# Side-chain replacements in a minibinder against the Nocardioidaceae mini-circle protein

Target, the mini-circle protein: MSVDRVAPPLDGDERATLLGFLGYHRDTLRLKVAGLTGAQLDQTLAPSTMTLGGMVKHLAFVEHWWFRCILLGEDYGEPWASVDWEADADWDWHSAVDDTPEELLALLAAEIAESDRIVHAAAGLDQLSVRSGRTGAPFSLRWILTHLVEEYARHNGHADLIRESIDGTVGE

Starting minibinder, 77 residues: MTAQEIFDVKRAERAEILKLPDPDDKLAALDALWDETARLFEENPPPDGFGLDSSPFTFDYAEKVTVSKRTAVLAER

Co-folded model of the target and the binder:
Amino acid sequence: MSVDRVAPPLDGDERATLLGFLGYHRDTLRLKVAGLTGAQLDQTLAPSTMTLGGMVKHLAFVEHWWFRCILLGEDYGEPWASVDWEADADWDWHSAVDDTPEELLALLAAEIAESDRIVHAAAGLDQLSVRSGRTGAPFSLRWILTHLVEEYARHNGHADLIRESIDGTVGE
Amino acid sequence: MTAQEIFDVKRAERAEILKLPDPDDKLAALDALWDETARLFEENPPPDGFGLDSSPFTFDYAEKVTVSKRTAVLAER
């Protein structure tokens, strides 16, 4: 199964540009995990303990965290609501081994869909989050979208190397 | 205060909040805990360098735990 990526707009406004790059990197992650078995999704590239499966689940949680929890101030939905985060702060990464590739991708797709609905309903890029960060100040939606692009791009760089180590597939 | 001292104090405060009989009082207190924790870590920055394993002495860990406890209280209502 192939993933066709939509290029970010060359001359779009700020919103279109940020969403275009976010969408591009969401699709890049899906491309980097496409066609792999559960065992392959659990492989690491030493000395890191990161896995592609863990990365998918982590980014699904990152979507949930930044849009639902931070921007809107809402509490966790499932599966995150059932997690004992005090017992395992990296539960998202560690629990990915319990999911099939199809379950992981469906979870990511569901979180992306909810994030898109939230962004579509937002007043604009200047909208401030309900929950604050470590400085006590809220985040703008602009900041959140920019951070999501940053987060996906860094992990896609990790995914490039992990995927190459699994089956020799290269490319950005 | 060190990041460890903040974590220990806030963990103890969270435990006491969860003993309150009224869920609405718990929710209000957990929200206040979030704001105070943010201020304390701004004044006493935790160590840099998050990896896969989140340090228990960071605001990100405290955030995830607080939302977890808040979510559980909402299920009680």
């Amino acid at each position: 199964m192939s993933v066709d990526r939509v290029a970010p707009p060359l001359d779009g406004d700020e919103r279109a540009t940020l969403l275009g790059f976010l969408g591009y990197h969401r699709d890049t992650l899906r491309l980097k995990v496409a066609g792999l078995t559960g065992a392959q999704l659990d492989q690491t590239l030493a000395p890191s303990t990161m896995t592609l499966g863990g990365m998918v689940k982590h980014l699904a949680f990152v979507e949930h965290w930044w849009f639902r929890c931070i921007l809107l101030g809402e509490d966790y939905g499932e599966p995150w609501a059932s997690v004992d985060w005090e017992a395992d702060a990296d539960w998202d990464w560690h629990s990915a081994v319990d999911d099939t590739p199809e379950e992981l991708l469906a979870l990511l797709a569901a979180e992306i869909a909810e994030s898109d609905r939230i962004v579509h309903a937002a007043a604009g890029l200047d909208q401030l989050s309900v929950r604050s960060g470590r400085t006590g100040a809220p985040f703008s939606l602009r900041w959140i979208l920019t951070h999501l692009v940053e987060e996906y791009a860094r992990h896609n760089g990790h995914a490039d190397l992990i995927r190459e180590s699994i089956d020799g597939t290269v490319g950005e | 205060m060190t990041a460890q001292e903040i974590f220990d104090v806030k963990r103890a405060e969270r435990a006491e909040i969860l003993k309150l009989p009224d869920p609405d009082d718990k929710l209000a207190a957990l929200d206040a805990l979030w704001d105070e924790t943010a201020r304390l870590f701004e004044e006493n920055p935790p160590p840099d360098g998050f990896g896969l394993d989140s340090s228990p002495f960071t605001f990100d860990y405290a955030e995830k735990v607080t939302v977890s406890k808040r979510t559980a209280v909402l299920a009680e209502r």

The site combined target helix residues such as F61, W65 and I70 with loops carrying D75 and Y76, the partly acidic stretch V83–D90, and R131–G136. The binder met it mainly through helix 3, with further contacts from helix 1, helix 2 and the loop before helix 3. All structures and binding effects described here came from computational prediction, and none was measured in a laboratory.

## A38G

Binder A38, in helix 2, rested against target R134. Removing its methyl group was predicted to be neutral. The glycine only grazed target R134, T135 and G136, and binder L52 lost its packing against target M50 and W93. The methyl apparently mattered little, and the starting design was retained.

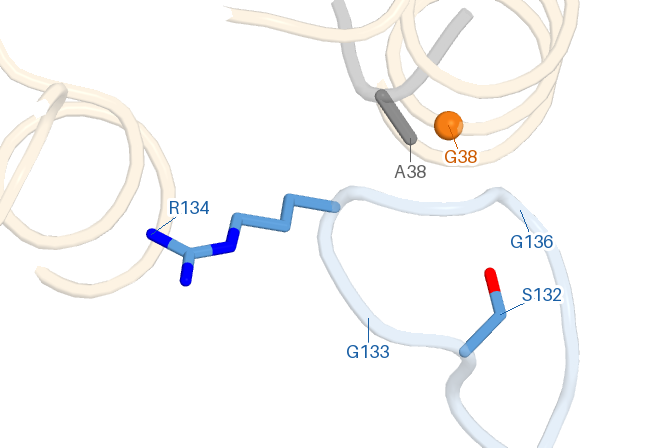
A38G beside target S132, G133, R134 and G136, with the old side chain gray, the new one orange and target residues blue. The close-ups each come from a single predicted structure, whose polar contacts are dashed; the text follows the consensus of the predictions, so the two can differ.

## W34Y

In helix 2, binder W34 packed against target W65, I70 and R131 and hydrogen-bonded to the target's S132 backbone. The modelled interface deteriorated with tyrosine, so tryptophan stayed. The mutant could not be placed reliably; the smaller ring may have been unable to supply both the packing and the hydrogen bond.

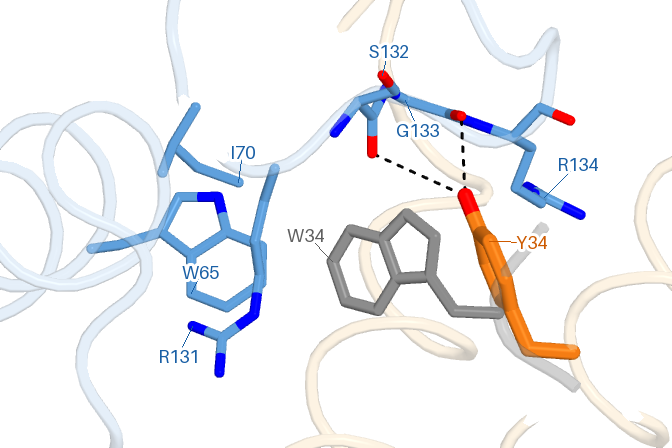
W34Y with target W65, I70 and R131–R134.

## S54K

The binder's loop residue S54 used its backbone to hydrogen-bond to target D90. Lysine was predicted to be deleterious and was dropped. No dependable binding arrangement emerged. A backbone bond need not depend on the side chain, so the earlier contact did not explain the result.

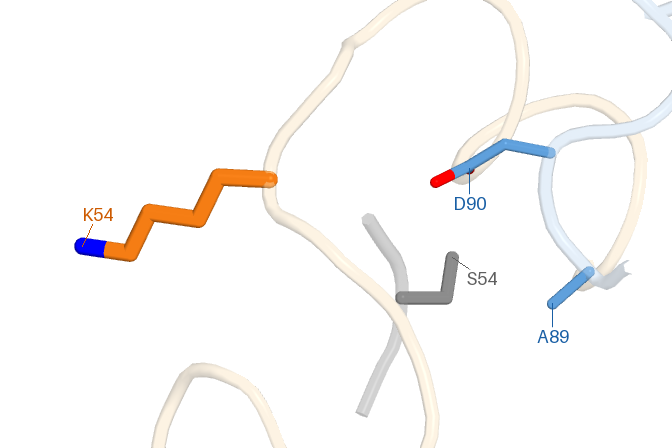
S54K laid onto the earlier design's pose, near target A89 and D90.

## E63I

Binder E63, in helix 3, lay against target W65. With isoleucine the modelled interface deteriorated, and the replacement was discarded. The binder's placement became uncertain. Although a hydrophobic residue might seem suited to a tryptophan neighbour, branching close to the backbone or losing the polar tip may have been unfavorable.

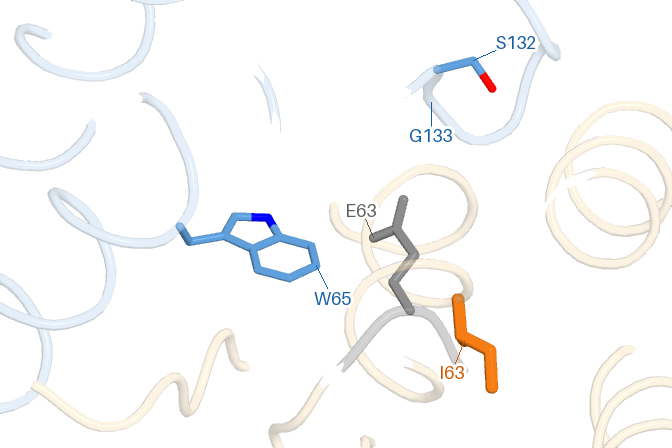
E63I superimposed on the earlier pose, with target W65, S132 and G133.

## E63Q

The same binder glutamate, lying on target W65, was next replaced by glutamine. This was predicted to be beneficial, and the mutant became the best design so far. Q63 kept the packing, while binder Y61 gained a hydrogen bond to the target's W85 backbone and binder S68 met target Y76. Glutamine preserves glutamate's shape and polarity without its charge, which probably made it easier to bury beside an aromatic ring.

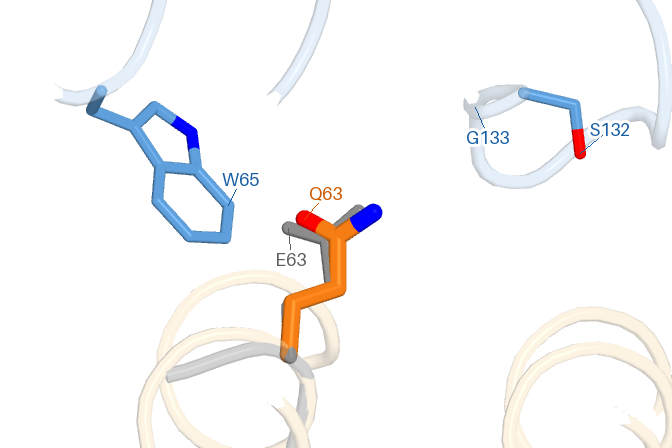
E63Q beside target W65, S132 and G133.

## K69R

Binder K69, in helix 3, formed a salt bridge with target E86. Arginine left the modelled interface about as good as that of the E63Q design and was not adopted. It bridged to both target D84 and E86. Hydrogen bonds appeared from binder S54 and Q63, but binder S68 lost its contact with target Y76. An extra salt bridge seemed to add little here.

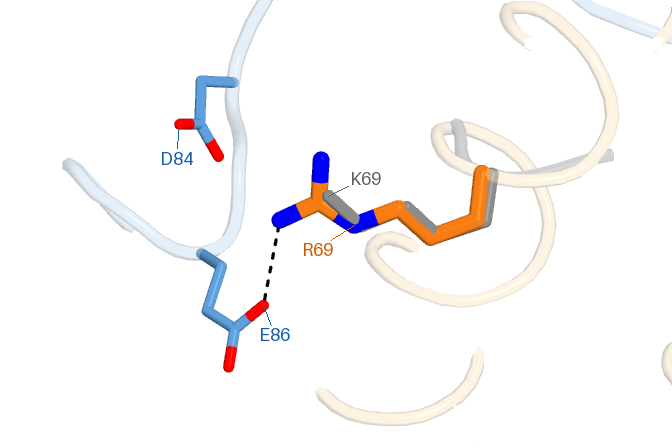
K69R with target D84 and E86.

## P56V

P56, in the binder's loop, made only glancing contact with target A89. Valine was predicted to be strongly deleterious, and proline was kept. The mutant had no reliable position on the target. So faint a contact could hardly account for this; proline's restricted backbone may instead have shaped the loop leading into helix 3.

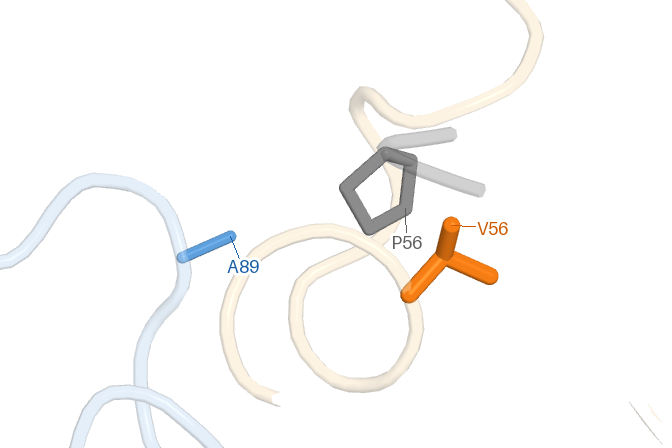
P56V overlaid on the earlier pose, next to target A89.

## R11K/A38L/D53S

Binder R11 in helix 1 formed a salt bridge with target E86, and binder A38 touched target R134. In the binder's loop, D53 hydrogen-bonded to target T49 but sat near the like charge of target D90. The modelled interface improved with the three replacements, making this the best design so far.

K11 only brushed target E86, L38 grazed target G133, and S53 had no persistent contact. Binder Q63 gained a hydrogen bond to the target's S132 backbone, and binder V67 and S68 gained packing on target R131 and W85, respectively. Binder W34 lost its packing. Relief of repulsion with target D90 was a plausible contributor, but no replacement was tested alone.

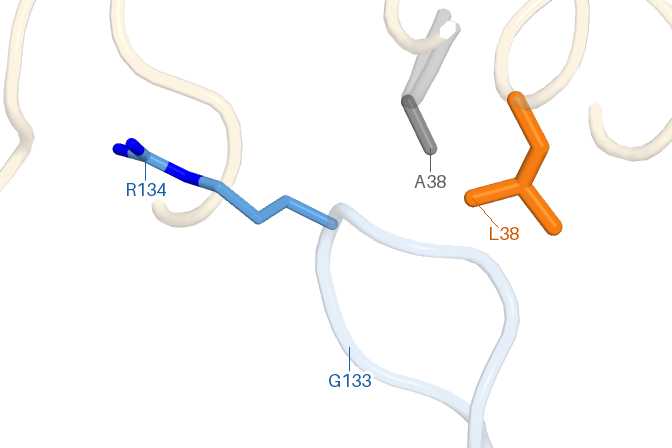
A38L beside target G133 and R134.

## V67F

Binder V67, in helix 3, sat among target W65, Y76 and R131. Phenylalanine was predicted to be deleterious, so valine remained. The ring touched the same residues, and binder K11 gained a salt bridge to target E86, while binder P46 and D48 gained polar contacts with target R134. However, binder S68 and T71 lost their hydrogen bonds to the target backbone at V83 and Y76. In this background, the added bulk may have shifted helix 3.

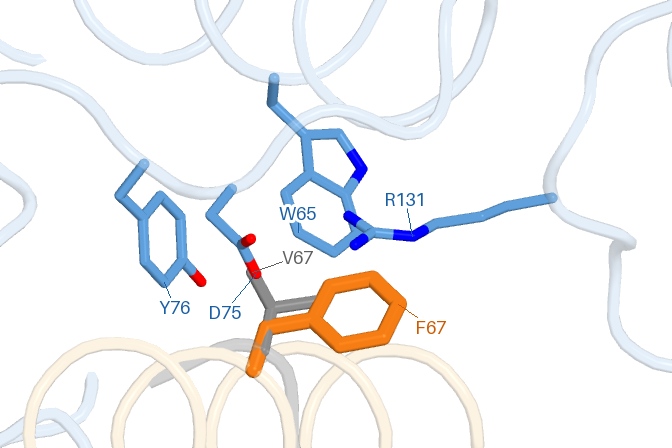
V67F among target W65, D75, Y76 and R131.

## F7Y

F7, in binder helix 1, had no lasting contact with the target. Tyrosine improved the modelled interface and was carried forward. Y7 hydrogen-bonded to target E86, which also gained a salt bridge from binder K11 and packing from binder Y61. Binder E42 met target T135, while binder K69 lost a bridge to target D84 and packing on E86. The added hydroxyl probably helped organize partners around that target glutamate.

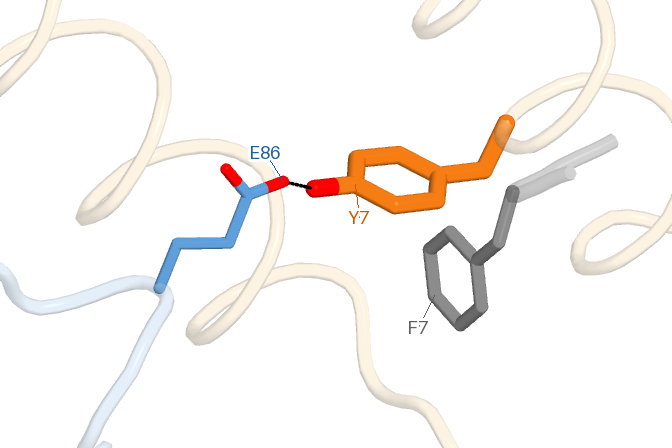
F7Y with target E86.

## E42N/Y61R/V67K

Binder E42, in helix 2, lay against target T135 and G136. In helix 3, binder Y61 packed against target E86 and A89 and bonded to the E86 backbone, while binder V67 contacted target W65, Y76 and R131. Replacing all three made the modelled interface deteriorate sharply, and none was kept. No trustworthy complex was obtained. Burying lysine among aromatic rings near target R131 could have been costly, as could losing the tyrosine ring, but the effects were not separable.

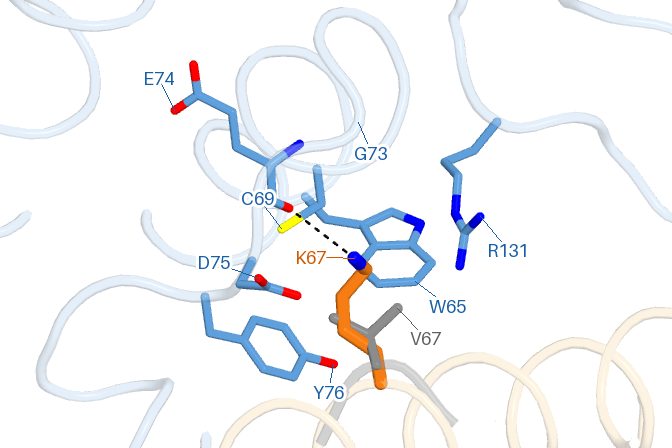
V67K with surrounding target residues, including W65, D75, Y76 and R131.

## E42V/T66Y

This mutant changed binder E42, which touched target T135 and G136, and binder T66 in helix 3, which had no steady partner. The pair was predicted to be beneficial and gave the new best design so far. V42 packed against target T135, and Y66 lightly touched target R131. Binder L38 gained packing on target G136, while binder V65 lost it on target W85. A more hydrophobic helix 2 may have suited the target loop, though neither replacement could be credited alone.

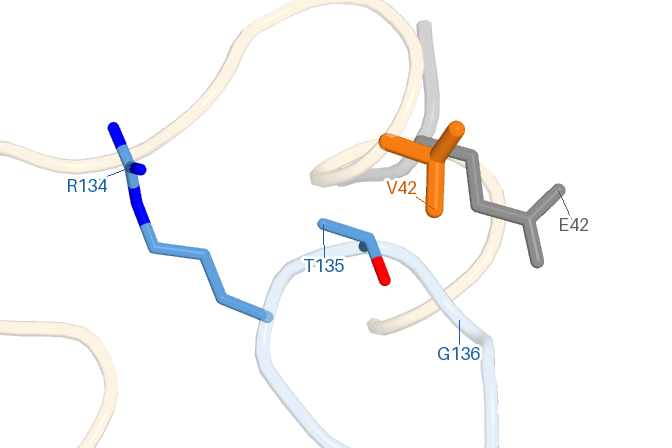
E42V beside target R134, T135 and G136.

## F59Y/Y66F/R70N

All three positions lay in binder helix 3. F59 rested on target G133 and R134, Y66 skimmed target R131, and R70 packed and formed a salt bridge with target D75, close to the like charge of target R131. The combination was predicted to be highly deleterious and was set aside. Its position on the target was unresolved. Losing the salt bridge or adding a hydroxyl against the target loop might have outweighed any relief of repulsion.

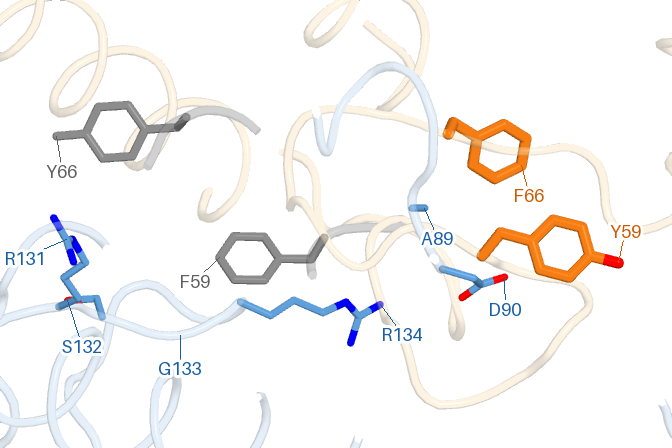
F59Y and Y66F laid onto the earlier pose, with target A89, D90 and R131–R134.

## L52Y/V67F

Binder loop residue L52 by now made only light contact with target M50, D90 and W93, while binder V67 still sat against target W65, Y76 and R131. Together the replacements were predicted to be neutral, and neither was retained. Y52 grazed target T49 and D90, and F67 added target C69 to valine's partners. Binder Y66 gained a hydrogen bond to target R131, but binder R70 lost packing on target D75 and binder T71 lost its bond to target Y76. Gains and losses may have cancelled.

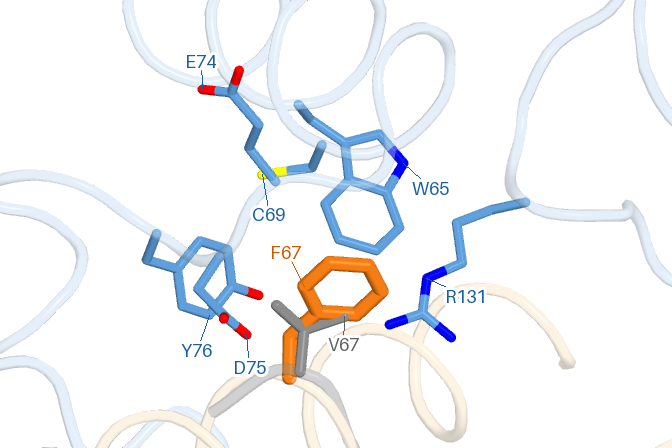
V67F from the double mutant, with target W65, C69, E74–Y76 and R131.

## V67F in the design carrying E42V/T66Y

Binder V67, against target W65, Y76 and R131, was again replaced alone. The modelled interface neither improved nor deteriorated appreciably, and valine stayed. F67 also reached target C69, and binder Y66 bonded to and packed against target R131. Binder T71 again lost its hydrogen bond, but binder S68 did not, which may explain why phenylalanine was tolerated better than on its first test.

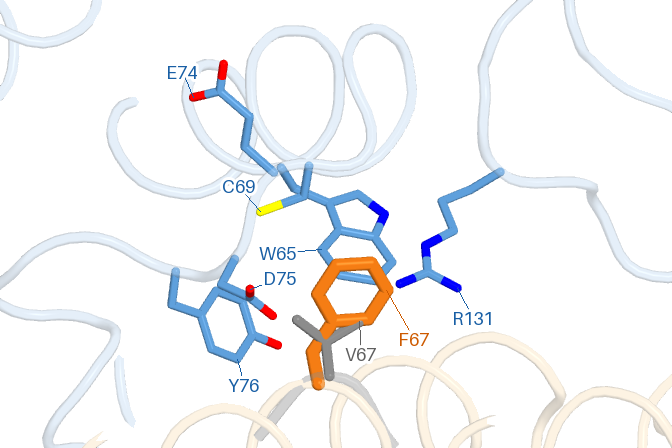
V67F near target W65, C69, E74–Y76 and R131.

## L38A/Y61F/S68N

Binder L38 touched target G136. Binder Y61 lay on target E86 and A89 and bonded to the E86 backbone, while binder S68 bonded to the target's V83 backbone and touched target W85. This mutant was predicted to be neutral and was not taken forward.

Binder A38 had no stable contact, binder F61 kept the packing without the hydrogen bond, and N68 added a bond to the target's W85 backbone. Binder K11 gained packing on target E86, whereas binder K64 lost contacts with target W85 and A89. The changes may have offset one another.

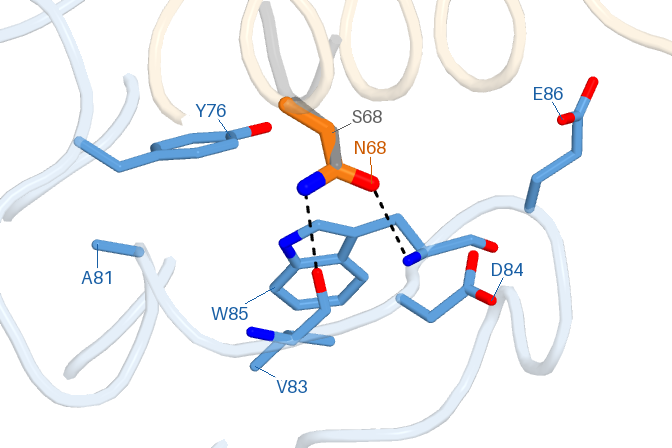
S68N with target Y76, A81 and V83–E86.

## The design with F7Y/R11K/A38L/E42V/D53S/E63Q/T66Y

The best design overall: MTAQEIYDVKKAERAEILKLPDPDDKLAALDALWDETLRLFVENPPPDGFGLSSSPFTFDYAQKVYVSKRTAVLAER

Its modelled interface was greatly improved over the start and was predicted with confidence. The hydrogen bond first seen from binder Y7 was not among its steady contacts.

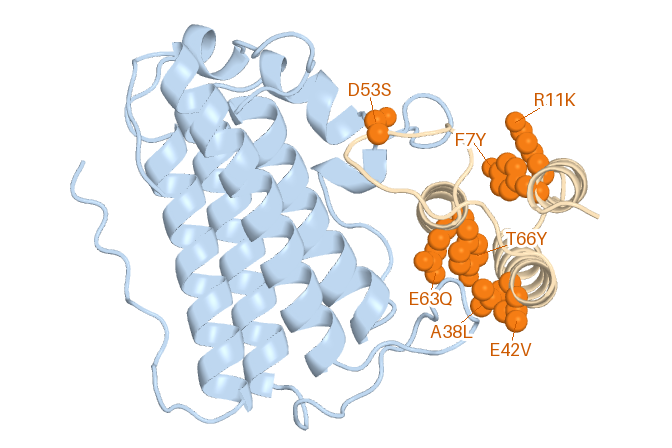
The whole final complex, with the target pale blue, the binder pale orange and side chains that differ from the start as orange spheres.

## What the predictions favored

Binder helix 3 carried the interface. The predictions favored uncharged, polar Q63 against target W65 and compact, hydrophobic V67 among target W65, Y76 and R131. Aromatic binder residues at 59 and 61 covered the target loops, and binder R70 paired with target D75, though these were changed only in combinations. Binder S68 and T71 offered small polar groups to the target backbone, and binder K64, never varied, laid its long chain against target F61, W65 and W85.

Around this core, the favored design met target E86 with positive binder residues at 11, 14 and 69, and tyrosine was preferred to phenylalanine at binder position 7. Hydrophobic binder residues at 38 and 42, an uncharged residue at 53 and tyrosine at 66 had support only from combined replacements.

In the binder, the predictions argued most strongly against P56V and the combinations E42N/Y61R/V67K and F59Y/Y66F/R70N. They also disfavored W34Y, S54K and E63I in the starting design, and extra aromatic bulk at position 67 never brought a predicted gain.